Design review: a minibinder against a Cohaesibacter Tat pathway signal sequence domain protein

The starting design is a 70-residue minibinder that lays three strands and a helix against the strands of a Tat pathway signal sequence domain protein from Cohaesibacter. All structures and binding outcomes here are computed, not measured.

Target: MRTLIFSTVVSCLTLIQPALAQQGGSLDLELNNSVQHDGVCRLSFMVRNGLTVPVKDVGLEVVLLNKDGLAQDFMMLRTGELIKGKRRVRQFDLPDVSCGDIGEILINDVADCQGEGLSPANCLAVLSASSRTSIKLGL

Starting design: GKYELIEEEYEFYYSGGKIRSVPAEFILRNKKDGELLEVHVAYFLHHKDLTEDEVIERIRKFVRDQYDVD

A model of the two together, with the target as the first chain:
């Protein structure tokens, strides 16, 4: 007498975990401001470590796309230390770059992610990107 | 100048035998009040084929000019 239904309920309970991880575990990157100083484009990023561990550094491989959406070149941006649970502004000077020529900054890859239990892959998986400027910040 | 250079650090990322990008960090000291300023540069190569020394010289010149460093 086999019955049967014994296995059916298992699948429902395991689907809750993704929602909890999403609420408590993100690296948030916001392009907060862009300012042109002569031949220099100055970008300000608001960075938040929403993870439960300190981040010693994140190396982001980014691509500058022009206003027509064409890839121009690659740049490496490093965040430095990301204070757990807090927001921090990191400012980057891009010499010989016109902010007006940038349509989008595409995060092409997480090249490096330093911290206990962190890897490029799992940092990429929890990365969130947004922009308050006319320059898009994409994943 | 307004600032004195305390520390400079470069990291070279290569692809296909060419420098792809160079993140650089500088620590500058304001000569008037002694406060430290951390400067981050993300150097965009614009498809140039430069040596490490050529990139360093360009970044140094930029920082020196932009921040009025001795």

On the binder's third strand, H40 and A42 pair backbone to backbone with target D93, and F44 rests among target L64, M75 and V97. The first two strands cover target F74 to M76 and reach E61 and R78. From the binder's helix, F62 lies against target V40, D93 and P95, while Y67 hydrogen-bonds to target R42 and D93.

Mutations are always in the binder, and each design is made from and compared with the template, the best design so far.

1. E38P/Y67R changes a third-strand glutamate that grazes target R90 and the tyrosine bonded to target R42 and D93. With both introduced, predicted affinity falls, and the template stands. Proline makes no lasting contact and probably disturbs the strand. Arginine pairs with target D93 but may be repelled by neighboring R42.

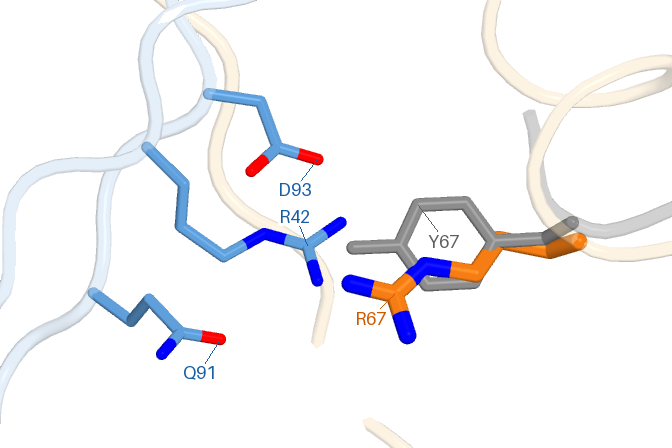
Y67R beside target R42, Q91 and D93, with the old side chain gray, the new one orange and target residues blue. These views use one predicted model apiece and draw its polar contacts as dashes; the description keeps to bonds found in a majority of the models.

2. S15K replaces a first-strand serine that has no stable partner. The mutation is predicted to enhance affinity and enters the template. Lysine forms a salt bridge with target E61, so added reach and complementary charge likely explain the gain.

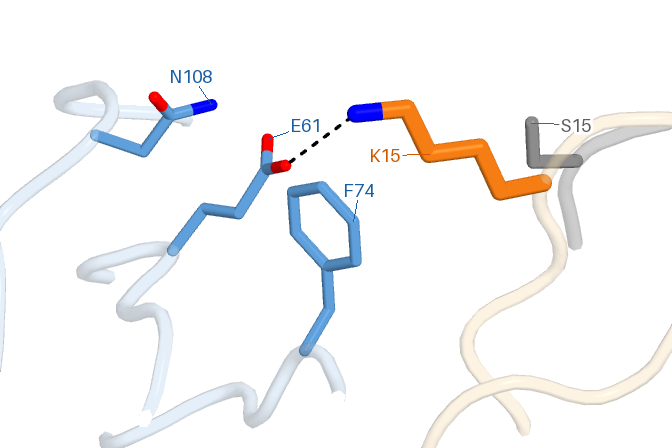
S15K with target E61, F74 and N108.

3. E11K/Y13F/Y67N alters the glutamate paired with target R78, the tyrosine on target E61 and M76, and the tyrosine bridging target R42 and D93. Predicted engagement is greatly reduced relative to the template, which is retained. The binder cannot be placed reliably, so no contacts explain the loss, though lysine facing arginine plausibly contributes.

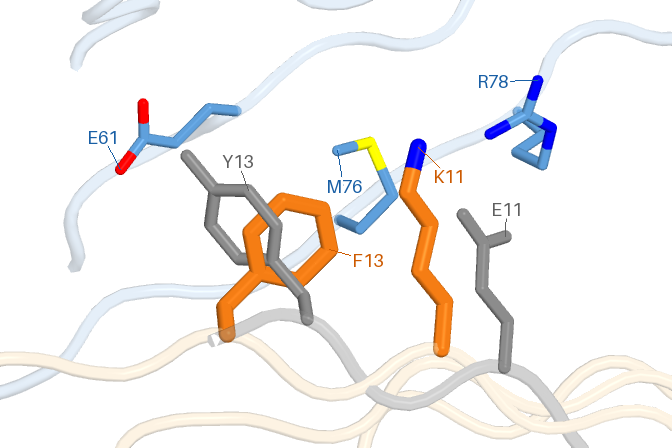
Y13F and E11K with target E61, M76 and R78.

4. Y13L/E38N replaces the tyrosine on target E61 and M76 and the glutamate skimming target R90. For predicted binding, the pair is neutral and is not kept. Leucine still covers target M76, asparagine has no partner, and binder R20 takes over target E61 from binder K15, perhaps compensating.

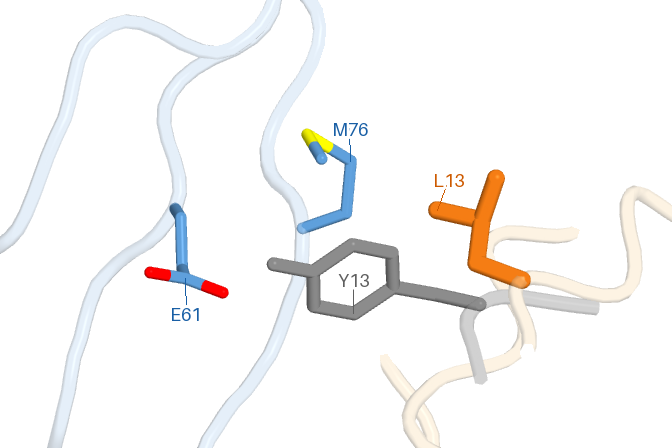
Y13L with target E61 and M76.

5. A42L/Y67F enlarges the alanine against target M75 and L94 and removes the hydroxyl bonded to target R42 and D93. Predicted binding deteriorates sharply, and both are dropped. Leucine keeps the backbone pairing and adds target F92, while phenylalanine only brushes the tyrosine's partners. Lost hydrogen bonds are a likely cause, though crowding by leucine cannot be excluded.

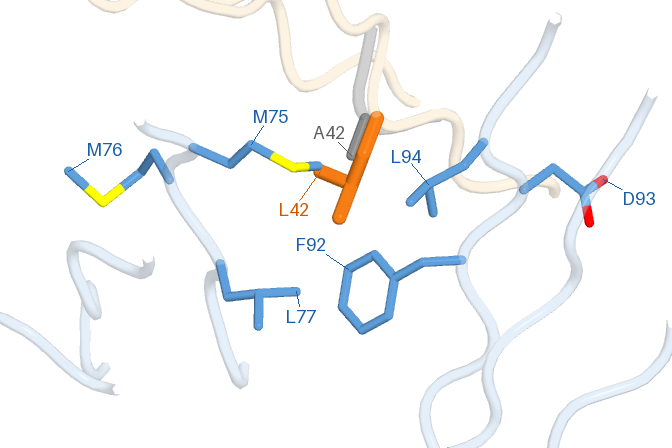
A42L among target M75, L77, F92 and L94.

6. A42V/Q66F changes the same alanine and a helix glutamine lightly touching target H37, V40 and R42. The complex is expected to form more readily, and both join the template. Valine preserves alanine's contacts, and phenylalanine settles on target H37 and V40. More buried nonpolar surface probably helps, but neither mutation can be credited alone.

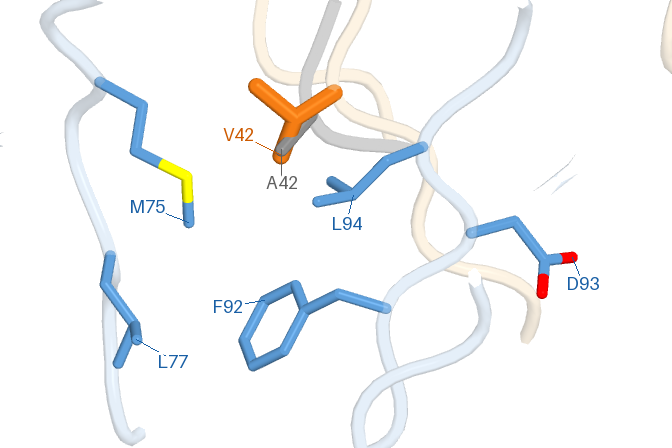
A42V among target M75, L77, F92, D93 and L94.

7. Y67E alone replaces the tyrosine linking target R42 and D93. With it introduced, computed affinity falls, so tyrosine stays. Glutamate pairs with target R42 but sits near the negative D93, mirroring arginine's problem in design 1. A neutral hydroxyl that both donates and accepts hydrogen bonds seems to suit these opposite charges better.

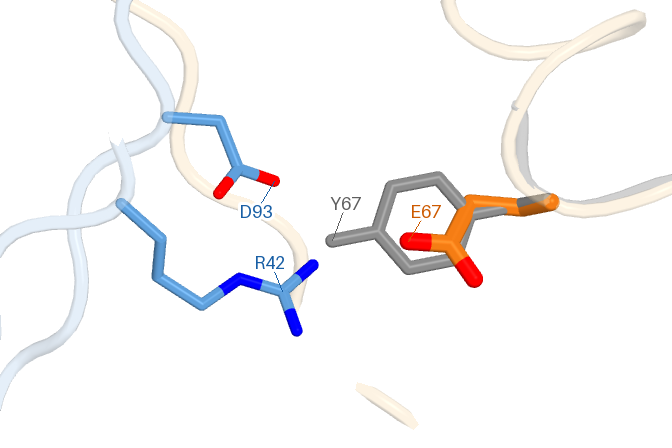
Y67E with target R42 and D93.

8. E11H/Y67L changes the salt-bridge partner of target R78 and the tyrosine on target R42 and D93. The pair is predicted to reduce affinity greatly and is discarded. Neither new side chain holds a contact, which suggests the cost comes from giving up two polar anchors together.

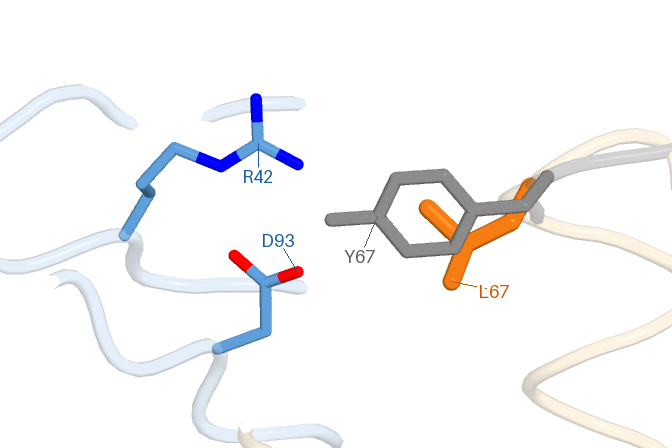
Y67L with target R42 and D93.

9. R20W replaces a second-strand arginine that now only grazes target Q72 and F74. Modelled engagement is comparable to the template's, and arginine remains. Tryptophan spreads over target E61 and F74 to M76, but binder Y13 loses target E61 and F74, so the changes may cancel.

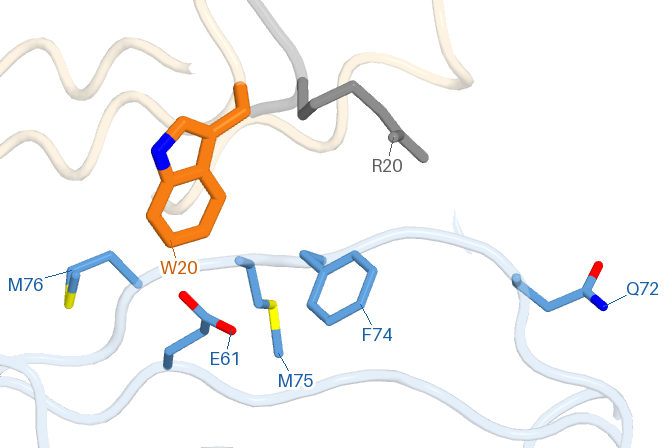
R20W with target E61, Q72, F74, M75 and M76.

10. D33T changes a loop residue with no lasting target contact. As far as predicted binding goes, it is neutral and is left out. Threonine finds no partner either, and binder P23 slips off target M76 without evident cost.

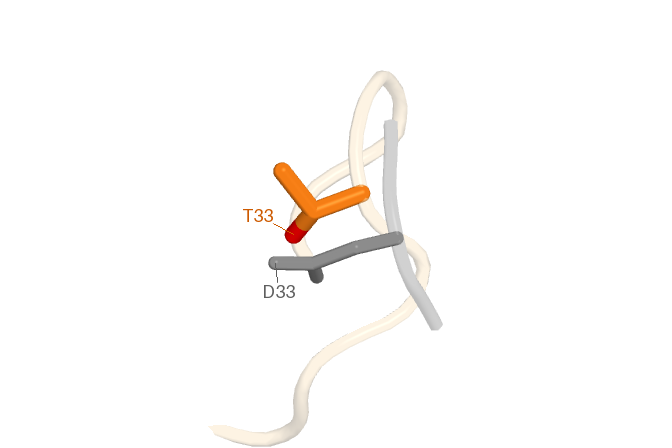
D33T, with no target residue near enough to draw.

11. V42I/F44H alters the valine on target M75 and L94 and the phenylalanine on target L64, D73, M75, L94 and V97. Predicted binding holds steady, and the template is unchanged. Isoleucine adds target F92, while histidine keeps only target D73 and M75. Packing gained at one position may offset that lost at the other.

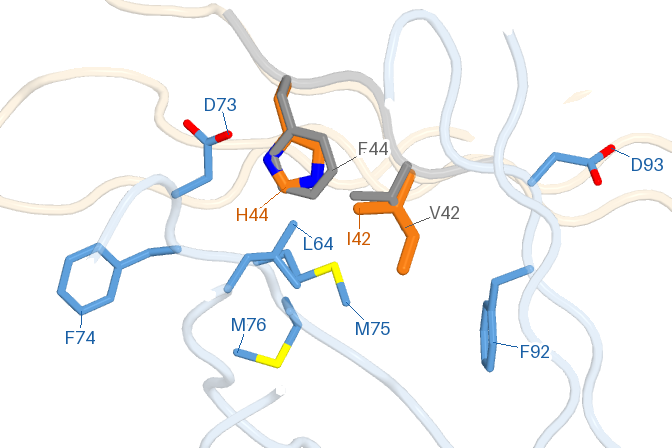
V42I and F44H with target L64, D73, M75 and F92.

12. E11L removes the carboxylate paired with target R78. The complex is predicted to form less readily, so glutamate stays. Leucine makes no stable contact, and binder P23 leaves target M76. Design 10 tolerates that second loss, which points to the missing salt bridge.

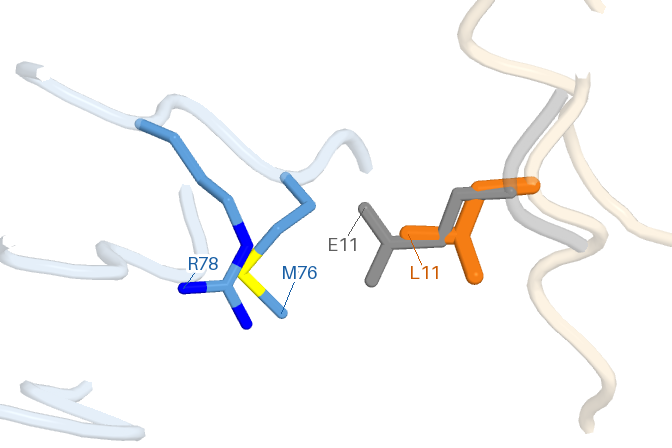
E11L with target M76 and R78.

13. F62R/Y67D replaces the helix rings lying on target V40, D93 and P95 and bonding to target R42 and D93. With both introduced, predicted affinity falls steeply, and neither is kept. No dependable binding geometry emerges. Charges probably suit both sites poorly, but their shares cannot be separated.

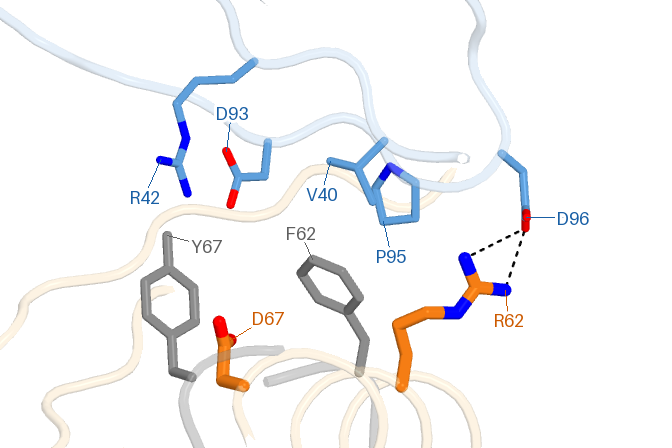
F62R and Y67D with target V40, R42, D93 and P95.

14. F44R/H47G changes the phenylalanine lying between target D73 and a nonpolar patch, plus a loop histidine now without a partner. The pair is predicted to enhance affinity and is carried forward. Arginine still lies along target M75 and V97 and adds a salt bridge to D73, while glycine makes no contact. The charge pairing is a plausible cause, though the loop change may contribute.

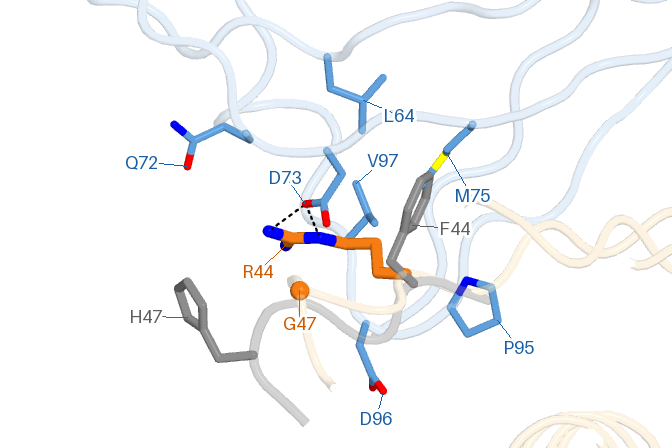
F44R and H47G with target L64, Q72, D73, M75 and V97.

15. E7S/Y13F/I19L changes two strand residues without target partners and the tyrosine that bonds to target E61 and touches M76 and A111. Predicted engagement improves, making this the template. Phenylalanine lies across target E61 and F74 to M76, while serine and leucine remain unengaged. Binder K15 gains packing and binder E38 pairs with target R90, although other contacts lapse, so the benefit may be distributed.

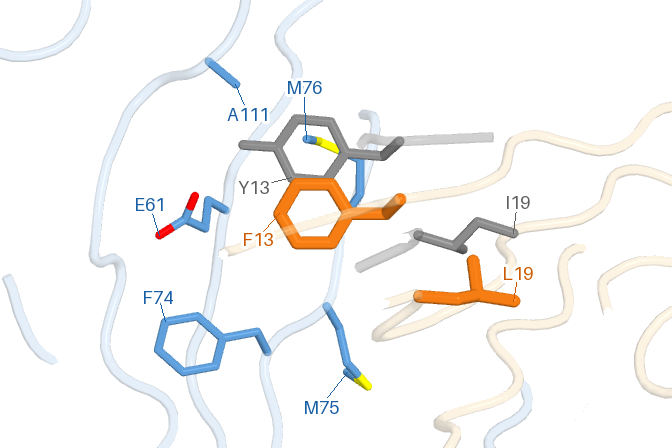
Y13F and I19L with target E61, F74, M75, M76 and A111.

16. R20F/S21T replaces the arginine on target F74 and the serine that touches target M75 and bonds to the M76 backbone. For predicted binding, the pair is detrimental and is set aside. Phenylalanine keeps target F74, threonine packs without the hydrogen bond, and binder F13 loses much of its packing. A branched residue at binder position 21 may fit poorly, but its effect is not isolated.

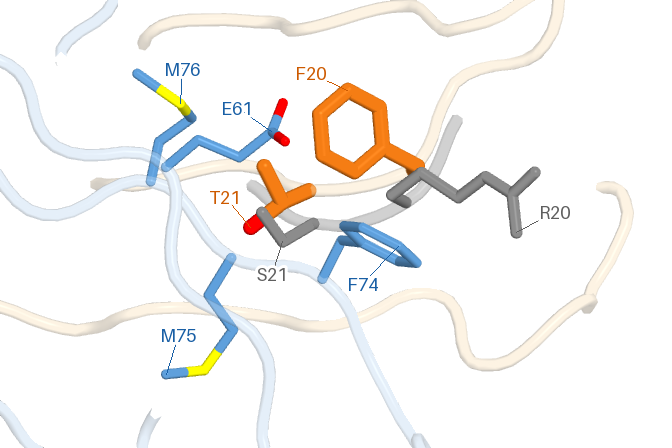
S21T and R20F with target E61, F74, M75 and M76.

17. F13Y restores the hydroxyl to the ring on target E61 and F74 to M76. Computed binding holds steady, and the template keeps phenylalanine. Tyrosine bonds to target E61 but gives up F74 and M75, apparently an even trade. Y13F alone is therefore unlikely to account for design 15, whose gain the contacts leave unresolved.

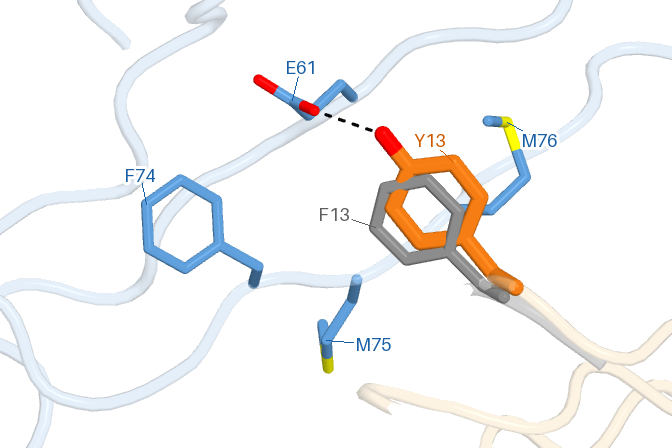
F13Y with target E61, F74, M75 and M76.

18. S21V/H40W changes the serine bonded to the target M76 backbone and the histidine resting on target F92. The complex is expected to form far less readily, and both are rejected. Valine touches target F74 and M75 but lacks serine's hydroxyl. Tryptophan keeps the strand pairing and reaches target R78. The lost hydrogen bond, as in design 16, or the added bulk could be responsible.

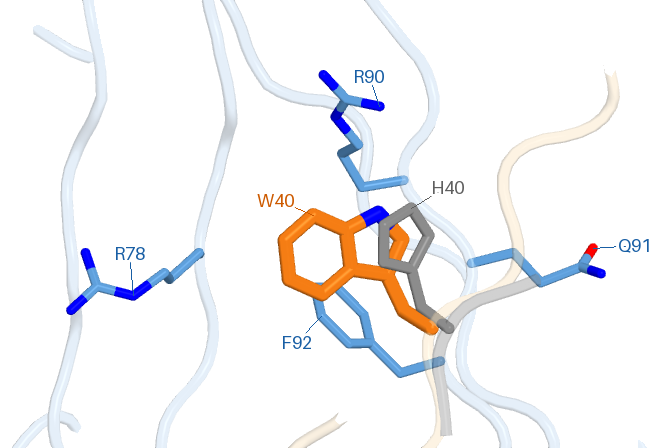
H40W with target R78, R90, Q91 and F92.

19. R44K/F66R replaces the arginine engaging target D73 and the D96 backbone, and the phenylalanine on target H37 and V40. With both introduced, predicted affinity falls, and the template stands. Lysine keeps the salt bridge but loses the backbone bond. The new arginine trades the ring's packing for target D93 and approaches the positive R42, which may be the larger cost.

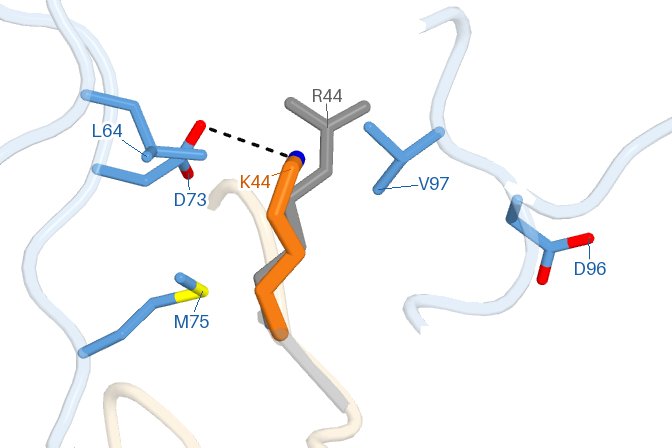
R44K with target L64, D73, M75, D96 and V97.

The best overall is design 15, which carries E7S/Y13F/S15K/I19L/A42V/F44R/H47G/Q66F. It is predicted to bind far better than the start, with a confidently modelled interface.

Final design: GKYELISEEYEFFYKGGKLRSVPAEFILRNKKDGELLEVHVVYRLHGKDLTEDEVIERIRKFVRDFYDVD

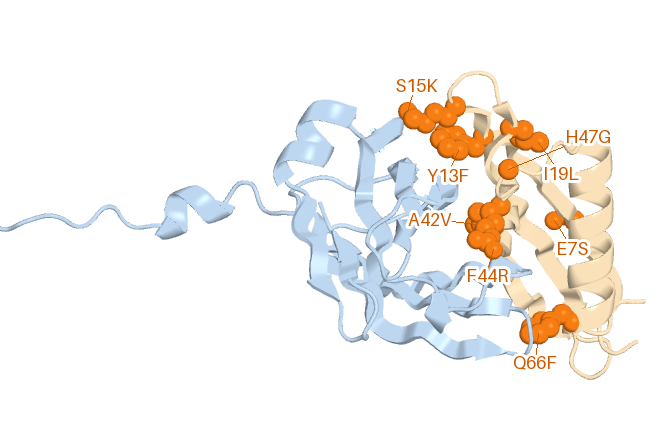
The final complex, with the target pale blue, the binder pale orange and side chains that differ from the start as orange spheres.

The predictions favor a binder that pairs its backbone with target D93 through positions 40 and 42 and matches the surrounding charges: glutamate at 11 for target R78, lysine at 15 for target E61, and arginine at 44 for target D73. Single mutations support the first two, while the third is inferred from combinations. On the helix, they favor tyrosine at 67 for target R42 and D93, with phenylalanines at 62 and 66 covering target H37, V40 and P95.

Binder position 42 accommodates alanine, valine or isoleucine, and position 13 accepts a ring or leucine over target M76. Serine at 21 and histidine at 40 are worth keeping, although their replacements appear only in combinations. The predictions argue against removing the acid at 11, placing charges at 62, 66 or 67, and exchanging the hydrogen bonds at 21 or 67 for nonpolar side chains.